# Reshaping a minibinder against a Knr4/Smi1-like protein

A tyrosine flanked by two glycines marks this site on a Knr4/Smi1-like domain-containing protein from Bacillales. Around it lie exposed backbone, more aromatic rings and scattered charges. All structures and binding outcomes below were computed by a model rather than measured.

Target sequence: MSIELILSSLNKRLGKEKTITIQRENGEIINVTCDWNNPVTDQELKEFSLKTSHILPKDFYAFLKLCNGGKLFSEGMDYFELFNIKEMLNYLNEYDTDINYYKSAYDKSWYMIGYYKGYGDYLFIDSEKVANCEDDYLIYVQVGDIQRLSMNFETWLDRFIVAQGARYWLW

Starting binder: SEEFDKLRRELIKVGWVVVLSPEGSSEFFKEAFEELLKELKEEGKINEEEVQFLRRWFKRVIRRREAR

Here is the predicted structure of the unmutated complex.
């Protein structure tokens, strides 16, 4: 499944108003919005590569070329945010000061790509995995717990959309 | 707001301390967090909606501490 097909399918469901009705994990039925940013520019990509040694995996790069982040399943103050590339640069060291509360010495190879505002959870890419051509480079960080996901960004996003914003990887 | 989003992310660090700290009780941390919310609201840094948002989140933090 390509990123282009995943986004096309979601945009078809959202329609022109960018809203859908979903059922949350607790059974609540709500109306949410999904809003995608414009594509990343070549200059923004160049700045990222110049300012960091972090590596954009192929599928995530394809995503950025279509959408430089966005806010997903937004209702009030709750949403999943995928950061734009400038935000990713700005947040590079946000979690490095908390290393004593994480189990992994590899968090220096991680960069933050999004967060689930209502839950206070973060999504990271592990550049070391990407450099080794490994497809299981996603990390999900909840307060008190770190989970390596056994999937790439393309698969994660497709399933996240199918699950209507549920944190299905925690089930 | 952008100020709230920044504060929100800083408060996640407090959540890690609460879940992982070997000392203290859930009641202690609940009382301390409520005092922090009161101060932030009195200083005009958060409104009532934001207080309720942070309370819902902190309940989950406490649940995680109690499950450890």
């Amino acid at each position: 499944m390509s990123i282009e097909l995943i986004l096309s399918s979601l945009n078809k469901r959202l329609g022109k108003e960018k809203t859908i009705t979903i059922q949350r994990e607790n059974g609540e039925i709500i109306n949410v919005t999904c809003d995608w940013n414009n594509p990343v520019t070549d200059q923004e990509l160049k700045e990222f590569s110049l300012k960091t040694s972090h590596i954009l995996p192929k599928d995530f790069y394809a995503f950025l070329k279509l959408c430089n982040g966005g806010k997903l399943f937004s209702e009030g103050m709750d949403y999943f945010e995928l950061f734009n590339i400038k935000e990713m640069l700005n947040y590079l060291n946000e979690y490095d000061t908390d290393i004593n509360y994480y189990k992994s010495a590899y968090d220096k190879s991680w960069y933050m790509i999004g967060y689930y505002k209502g839950y206070g959870d973060y999504l990271f890419i592990d550049s070391e995995k990407v450099a080794n051509c490994e497809d299981d480079y996603l990390i999900y960080v909840q307060v008190g717990d770190i989970q390596r996901l056994s999937m790439n960004f393309e698969t994660w996003l497709d399933r996240f959309i199918v699950a209507q914003g549920a944190r299905y990887w925690l089930w | 707001s952008e100020e709230f989003d920044k504060l929100r992310r800083e408060l996640i660090k407090v959540g890690w301390v609460v879940v992982l700290s070997p000392e203290g009780s859930s009641e202690f941390f609940k009382e301390a967090f409520e005092e922090l919310l009161k101060e932030l609201k009195e200083e005009g840094k958060i409104n009532e909606e934001e207080v309720q948002f942070l309370r819902r989140w902190f309940k989950r933090v406490i649940r995680r501490r109690e499950a450890r």

The 68-residue binder met the site through helices 1 and 3. Residues numbered above 68 here belong to the target. Each variant was compared with its parent, the best design so far, and its substitutions were dropped unless stated otherwise.

## 1. F53Y and R60E

In helix 3, Phe53 rested on target Met77, Lys117 and Gly118, while Arg60 hydrogen-bonded to the Gly118 backbone and lay against Tyr119. Our model estimated that F53Y with R60E greatly diminished binding.

No reliable complex emerged. Glutamate cannot donate arginine's hydrogen bond, and the added hydroxyl may have fitted poorly, but neither change was tested alone.

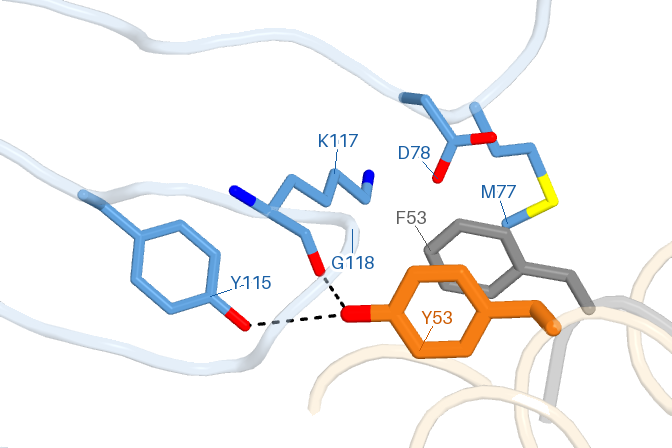
F53Y near target Met77, Lys117 and Gly118, with the old side chain gray, the new one orange and target residues blue. These views use one predicted model apiece and draw its polar contacts as dashes; the description keeps to bonds found in a majority of the models.

## 2. R8F and G15P

Consider R8F with G15P in helix 1, where Arg8 hydrogen-bonded to the target's Lys117 backbone and Gly15 grazed Val143. Predicted affinity fell sharply.

The model could not place this variant confidently. Proline disrupts helical hydrogen bonding, making it a plausible, though unproven, cause.

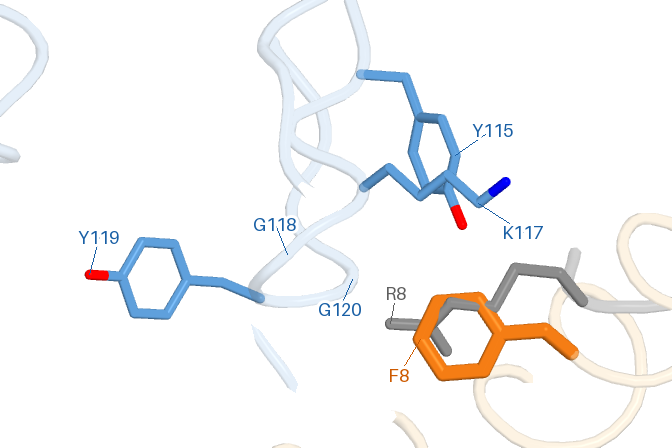
R8F near target Tyr115, Lys117 and Gly120.

## 3. F4L and E50W

Phe4 and Glu50 both touched target Met77 from different helices, and Phe4 also reached Lys117. The model indicated that F4L with E50W severely weakened the interface.

The binding arrangement became uncertain. Shrinking one side chain while enlarging the other may have spoiled the fit around Met77.

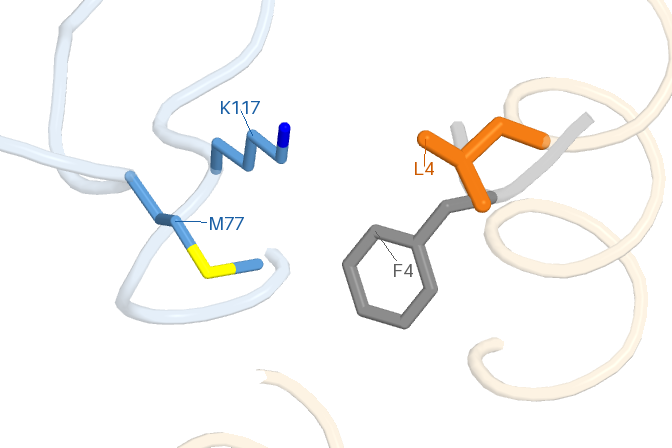
F4L, laid onto the parent's pose, beside target Met77 and Lys117.

## 4. R9D and F53M

R9D altered an arginine that paired with target Glu94 and touched Tyr91 and Tyr122, while F53M replaced the ring on Met77. Our model estimated a large loss of binding.

No dependable pose was found. Aspartate could repel Glu94, and methionine lacks phenylalanine's flat face, so either might have contributed.

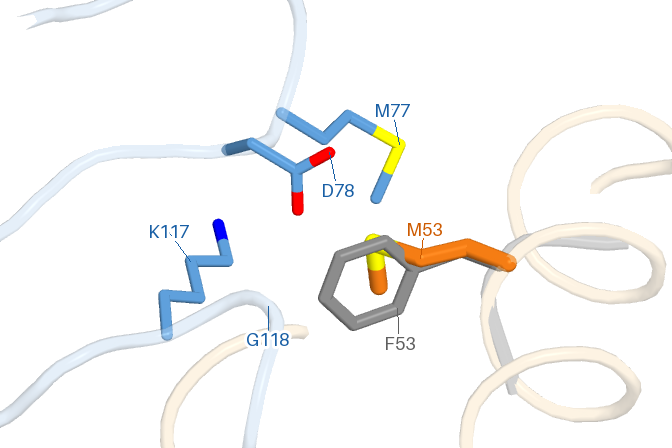
F53M, laid onto the parent's pose, near target Met77, Lys117 and Gly118.

## 5. I12W and K13Q

Consider I12W with K13Q. In helix 1, Ile12 sat against target Gly120 and Tyr122, and Lys13 against Asp98. Predicted affinity was lowered.

Trp12 reached Tyr95, Tyr102, Tyr122, Val141 and Val143 and hydrogen-bonded to the Gly120 backbone. Gln13 hydrogen-bonded to Asp98, but binder Trp57 lost its bond to the Tyr119 backbone. The bulky ring may have displaced the binder, or the lysine's charge may have been missed.

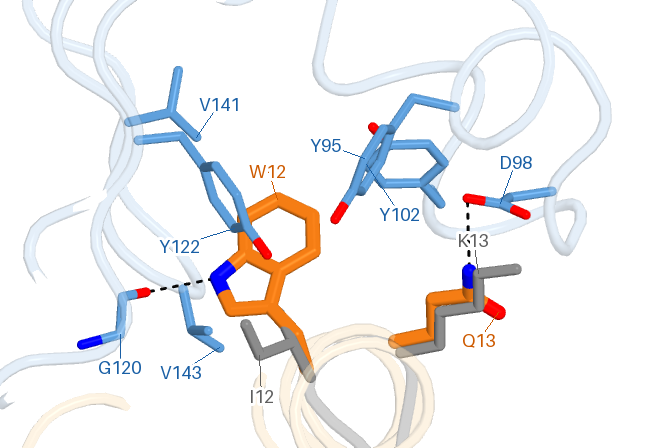
I12W and K13Q among target Asp98, Tyr102, Gly120 and Tyr122.

## 6. R8L and L20A

R8L removed the group bonding to the target's Lys117 backbone, and L20A shortened a helix 1 residue without a steady contact. According to the model, interface strength stayed about the same.

Leu8 only brushed Tyr115 and Lys117, and Ala20 made no lasting contact. Binder Trp57 and Arg64 lost their backbone hydrogen bonds, while Val61 gained contact with target Val143. Arginine at position 8 appeared dispensable.

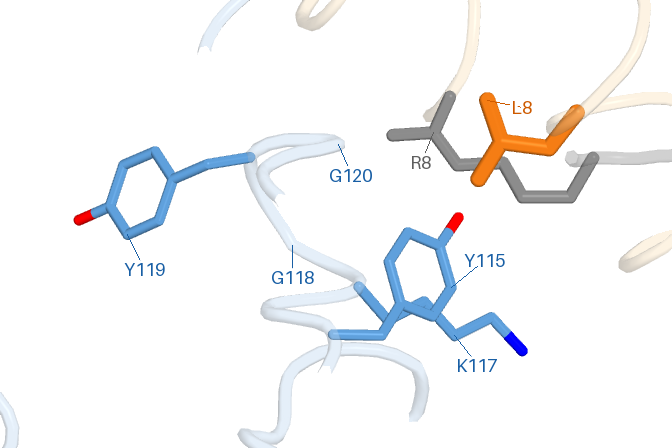
R8L beside target Tyr115 and Lys117.

## 7. W57Q

Trp57, in helix 3, lay against target Tyr119 and hydrogen-bonded to its backbone. Our model estimated that W57Q drastically diminished binding.

The variant had no trustworthy pose. Glutamine can also donate a hydrogen bond, and the previous variant had tolerated losing that bond, so the broad indole ring was probably what mattered.

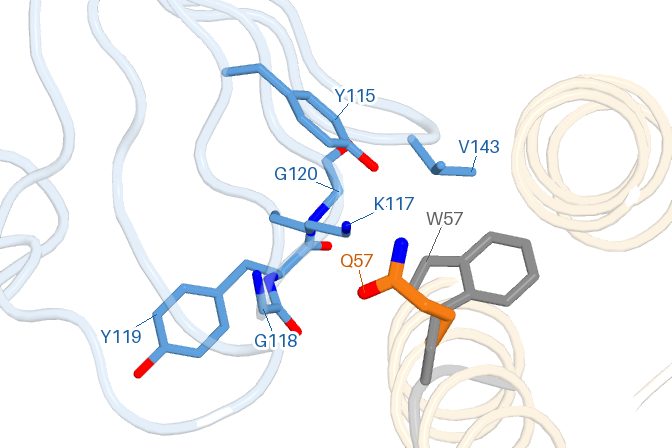
W57Q near target Gly118, Tyr119 and Gly120.

## 8. D5E and R8L

Consider D5E with R8L, changing two helix 1 partners of target Lys117: Asp5 formed a salt bridge with it, and Arg8 bonded to its backbone. Computed affinity dropped.

Glu5 kept the bridge and hydrogen-bonded to Tyr79, and Leu8 contacted Tyr115 and Lys117, but binder Arg9 lost its bridge to Glu94. Since R8L had been tolerated alongside L20A, the longer acid was the likelier cause.

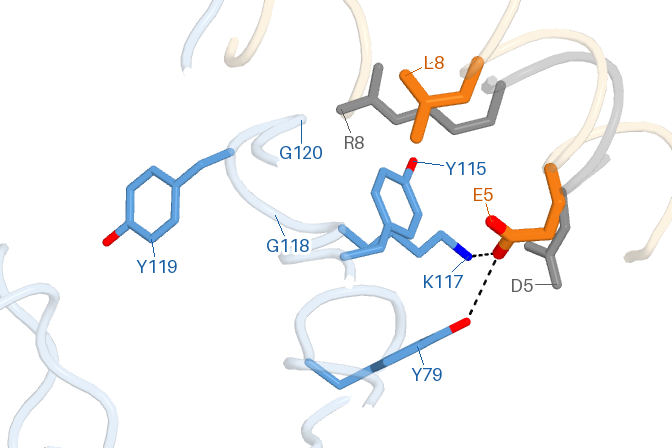
D5E and R8L near target Tyr79, Tyr115 and Lys117.

## 9. R8Q

R8Q alone replaced the arginine bonded to the target's Lys117 backbone. The model indicated a stronger interface, and this variant became the parent.

Gln8 preserved that bond while packing against and hydrogen-bonding to Tyr115. Binder Arg56 also gained a salt bridge to Asp78. A neutral side chain may suit this spot because it avoids placing positive charge beside a lysine.

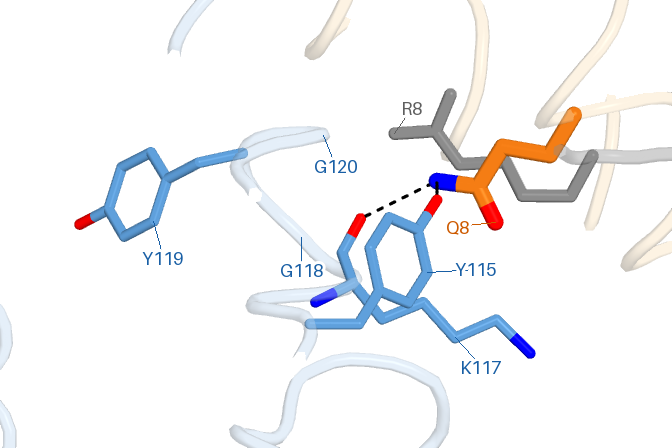
R8Q beside target Tyr115 and Lys117.

## 10. F53M and R56V

In helix 3, Phe53 covered target Met77, Lys117 and Gly118, and Arg56 paired with Asp78. Our model estimated that F53M with R56V substantially diminished binding.

Met53 no longer reached Lys117, and Val56 had no stable target contact. Losing the ring, the salt bridge or both probably loosened this side of the interface.

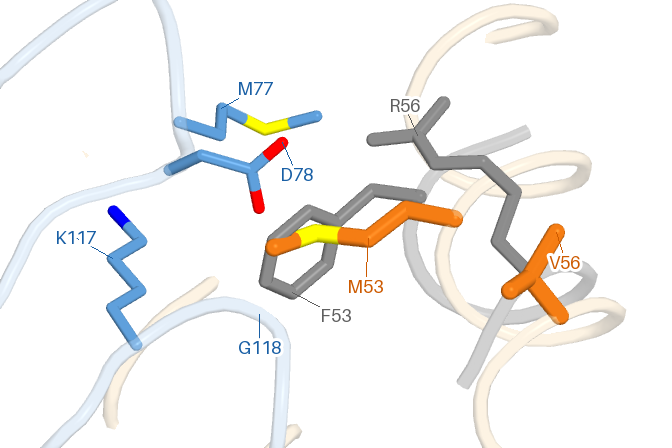
F53M and R56V near target Met77, Asp78 and Lys117.

## 11. D5P and I12V

Consider D5P with I12V. Asp5 paired with target Lys117, and Ile12 now nestled against Tyr115, Gly120 and Tyr122. Predicted affinity was much lower.

Pro5 touched Lys117 without a salt bridge, Val12 merely skimmed its surroundings, and binder Lys13 lost contact with Asp98. Helix 1 seemed less well seated, though the two effects could not be separated.

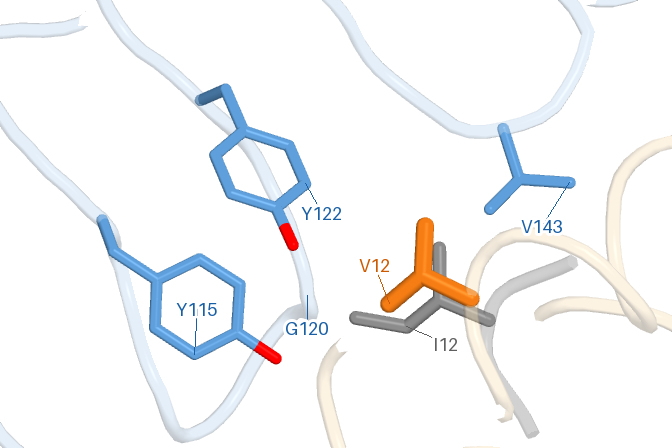
I12V near target Tyr115, Gly120, Tyr122 and Val143.

## 12. F4V and D5E

F4V shrank the residue lying on target Met77 and Lys117, while D5E lengthened the acid paired with Lys117. The model indicated a far weaker interface.

Val4 made no steady contact. Glu5 again bound Lys117 and Tyr79, and the bridge from binder Arg9 to Glu94 again disappeared. Valine was probably too short to cover Met77, perhaps compounding a cost from glutamate.

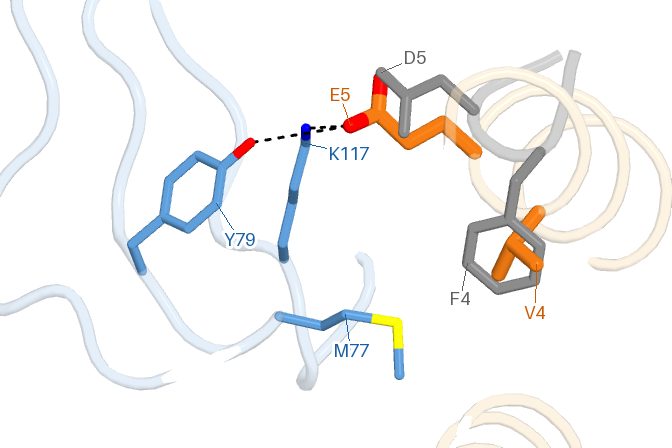
F4V and D5E near target Met77, Tyr79 and Lys117.

## 13. R64H

Arg64, in helix 3, hydrogen-bonded to target Gln142 and the Val143 backbone, close to the like-charged Arg167. Our model estimated that R64H diminished binding.

His64 kept only a hydrogen bond to Gln142. Arginine's reach may have outweighed any repulsion, although variant 6 had lost similar contacts without a predicted penalty.

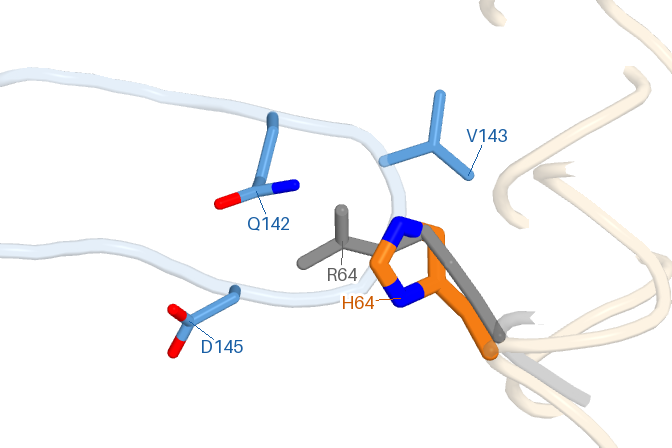
R64H near target Gln142, Val143 and Asp145.

## 14. F4T and I12V

Consider F4T with I12V, trimming the residues that covered target Met77 and Lys117, and Tyr115, Gly120 and Tyr122, respectively. Modelled affinity declined.

Thr4 had no persistent contact, while Val12 touched Tyr122 and Val143 but left Tyr115 and Gly120. The smaller side chains probably buried less nonpolar surface.

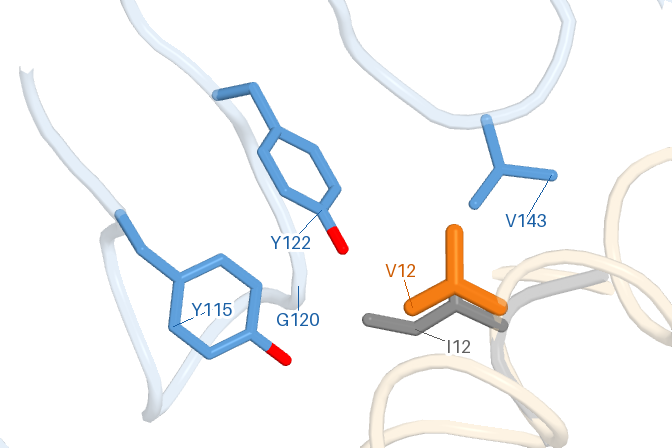
I12V among target Tyr115, Gly120, Tyr122 and Val143.

## 15. Q8F and R60Y

Q8F and R60Y replaced two hydrogen-bond donors: Gln8 bound target Tyr115 and the Lys117 backbone, and Arg60 bound the Gly118 backbone while touching Tyr119. The model indicated that the pair strengthened the interface, and both were carried forward.

Phe8 lay against Lys117 and Gly120. Tyr60 contacted Tyr119 and Arg167 and hydrogen-bonded to Asp121, Gln142 and Arg167. Rings may suit this flat, glycine-rich surface, though neither substitution earned the credit alone. Binder Arg9 lost its bridge to Glu94, suggesting that it was expendable, and the acceptance of Phe8 pointed toward proline as the problem in variant 2.

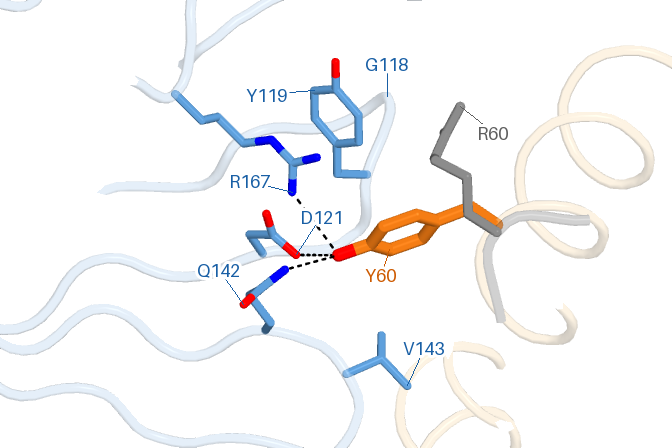
R60Y near target Tyr119, Asp121, Gln142 and Arg167.

## 16. V17P

Val17, in helix 1, touched target Tyr102. Our model estimated that V17P greatly diminished binding.

No convincing complex was predicted. Proline probably distorted the helix beside binder Trp16, which covered a broad hydrophobic patch on the target.

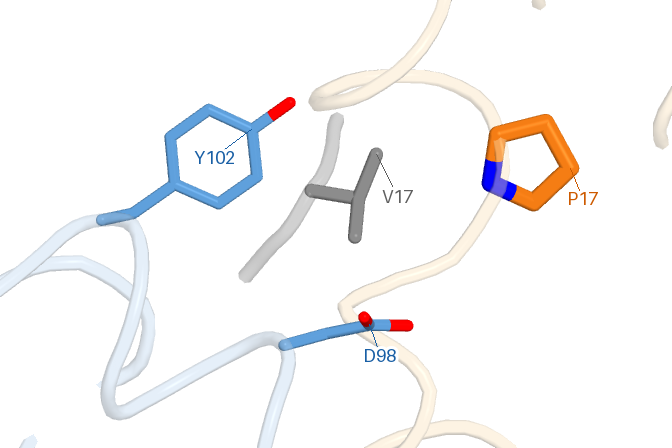
V17P, laid onto the parent's pose, near target Asp98 and Tyr102.

## 17. G15A and V17E

Consider G15A with V17E, where Gly15 grazed target Val143 and Val17 touched Tyr102. Predicted affinity was raised, and both substitutions entered the parent.

Ala15 settled against Val143, while Glu17 made only glancing contact with Tyr102. The methyl group may have filled a small gap, and both new residues favor helices more than those they replaced. Their separate contributions remained unknown.

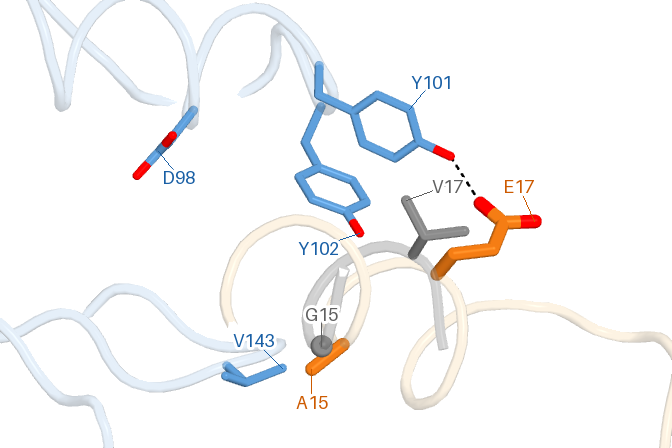
G15A and V17E near target Tyr102 and Val143.

## 18. L20F

Leu20, in helix 1, by now rested on target Tyr102 and Gly144. According to the model, L20F left the interface about as strong as before.

Phe20 touched the same residues, so its extra bulk apparently added little. Binder Arg64 exchanged its Gln142 packing and Val143 backbone bond for a salt bridge to Asp145.

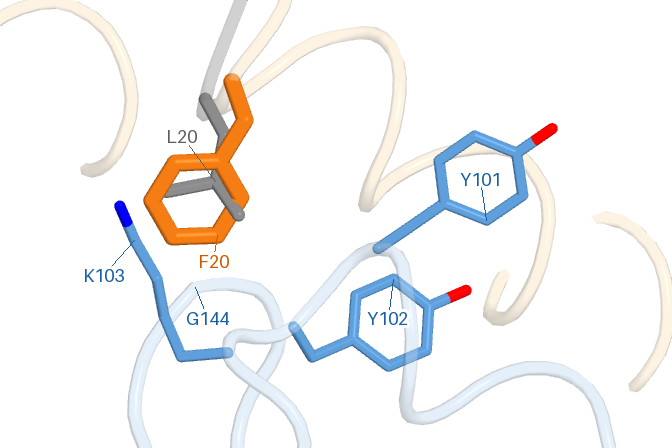
L20F beside target Tyr102 and Gly144.

## 19. I12A and E49L

Ile12 covered target Gly120 and Tyr122, and Glu49, in helix 3, touched Met77. Our model estimated that I12A with E49L severely diminished binding.

The pose became unreliable. Alanine may have left a cavity, consistent with the earlier valine variants, but E49L could also have contributed.

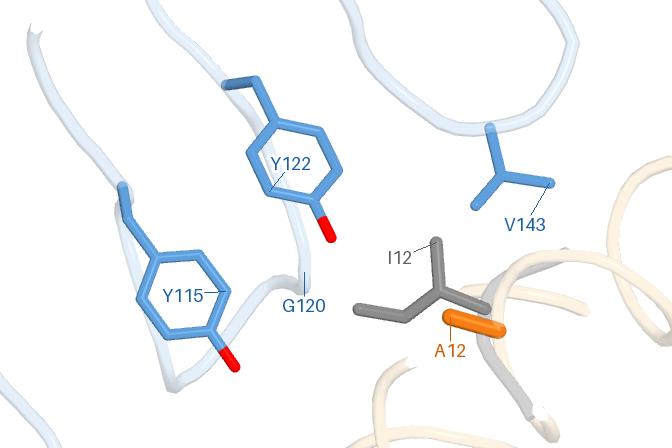
I12A, laid onto the parent's pose, near target Gly120 and Tyr122.

## What the target wants

The best design was variant 17, carrying R8F, G15A, V17E and R60Y relative to the start. It had a confidently modelled interface and was predicted to bind far better than the starting binder.

Final binder: SEEFDKLFRELIKVAWEVVLSPEGSSEFFKEAFEELLKELKEEGKINEEEVQFLRRWFKYVIRRREAR

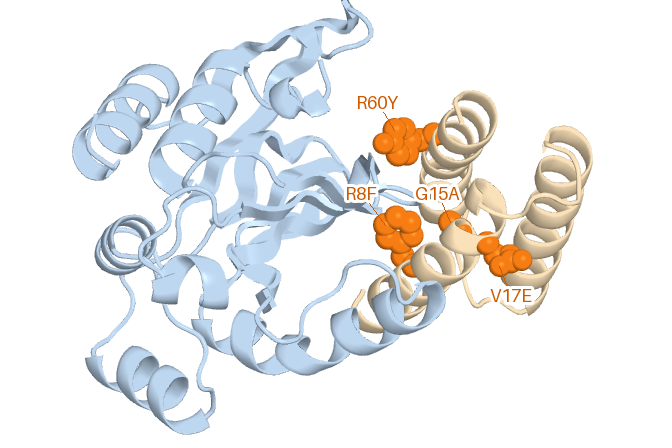
The final complex, with the target pale blue, the binder pale orange and side chains that differ from the start shown as orange spheres.

The predictions favored aromatic side chains around the target's Lys117 to Gly120 stretch: Phe8, Phe53, Trp57 and Tyr60, with Phe4 on nearby Met77. Trp57 had the most direct support. Tyr60 retained only its Tyr119 packing in the final model, so its hydrogen bonds were less certain.

Along helix 1, the predictions favored a medium-sized hydrophobic residue, Ile12, over target Gly120 and Tyr122, and a small one, Ala15, against Val143. Trp16, never substituted, covered Tyr102, Val141, Val143, Gly144 and Ile146. Positions 17 and 20 were more permissive.

The preferred designs also kept binder Asp5, Lys13 and Arg56 opposite target Lys117, Asp98 and Asp78, with the long Arg64 reaching Gln142 and Val143. The predictions argued against prolines in helix 1, smaller residues at positions 4, 12 and 57, and added bulk merely for more contacts, although much of that evidence came from paired substitutions.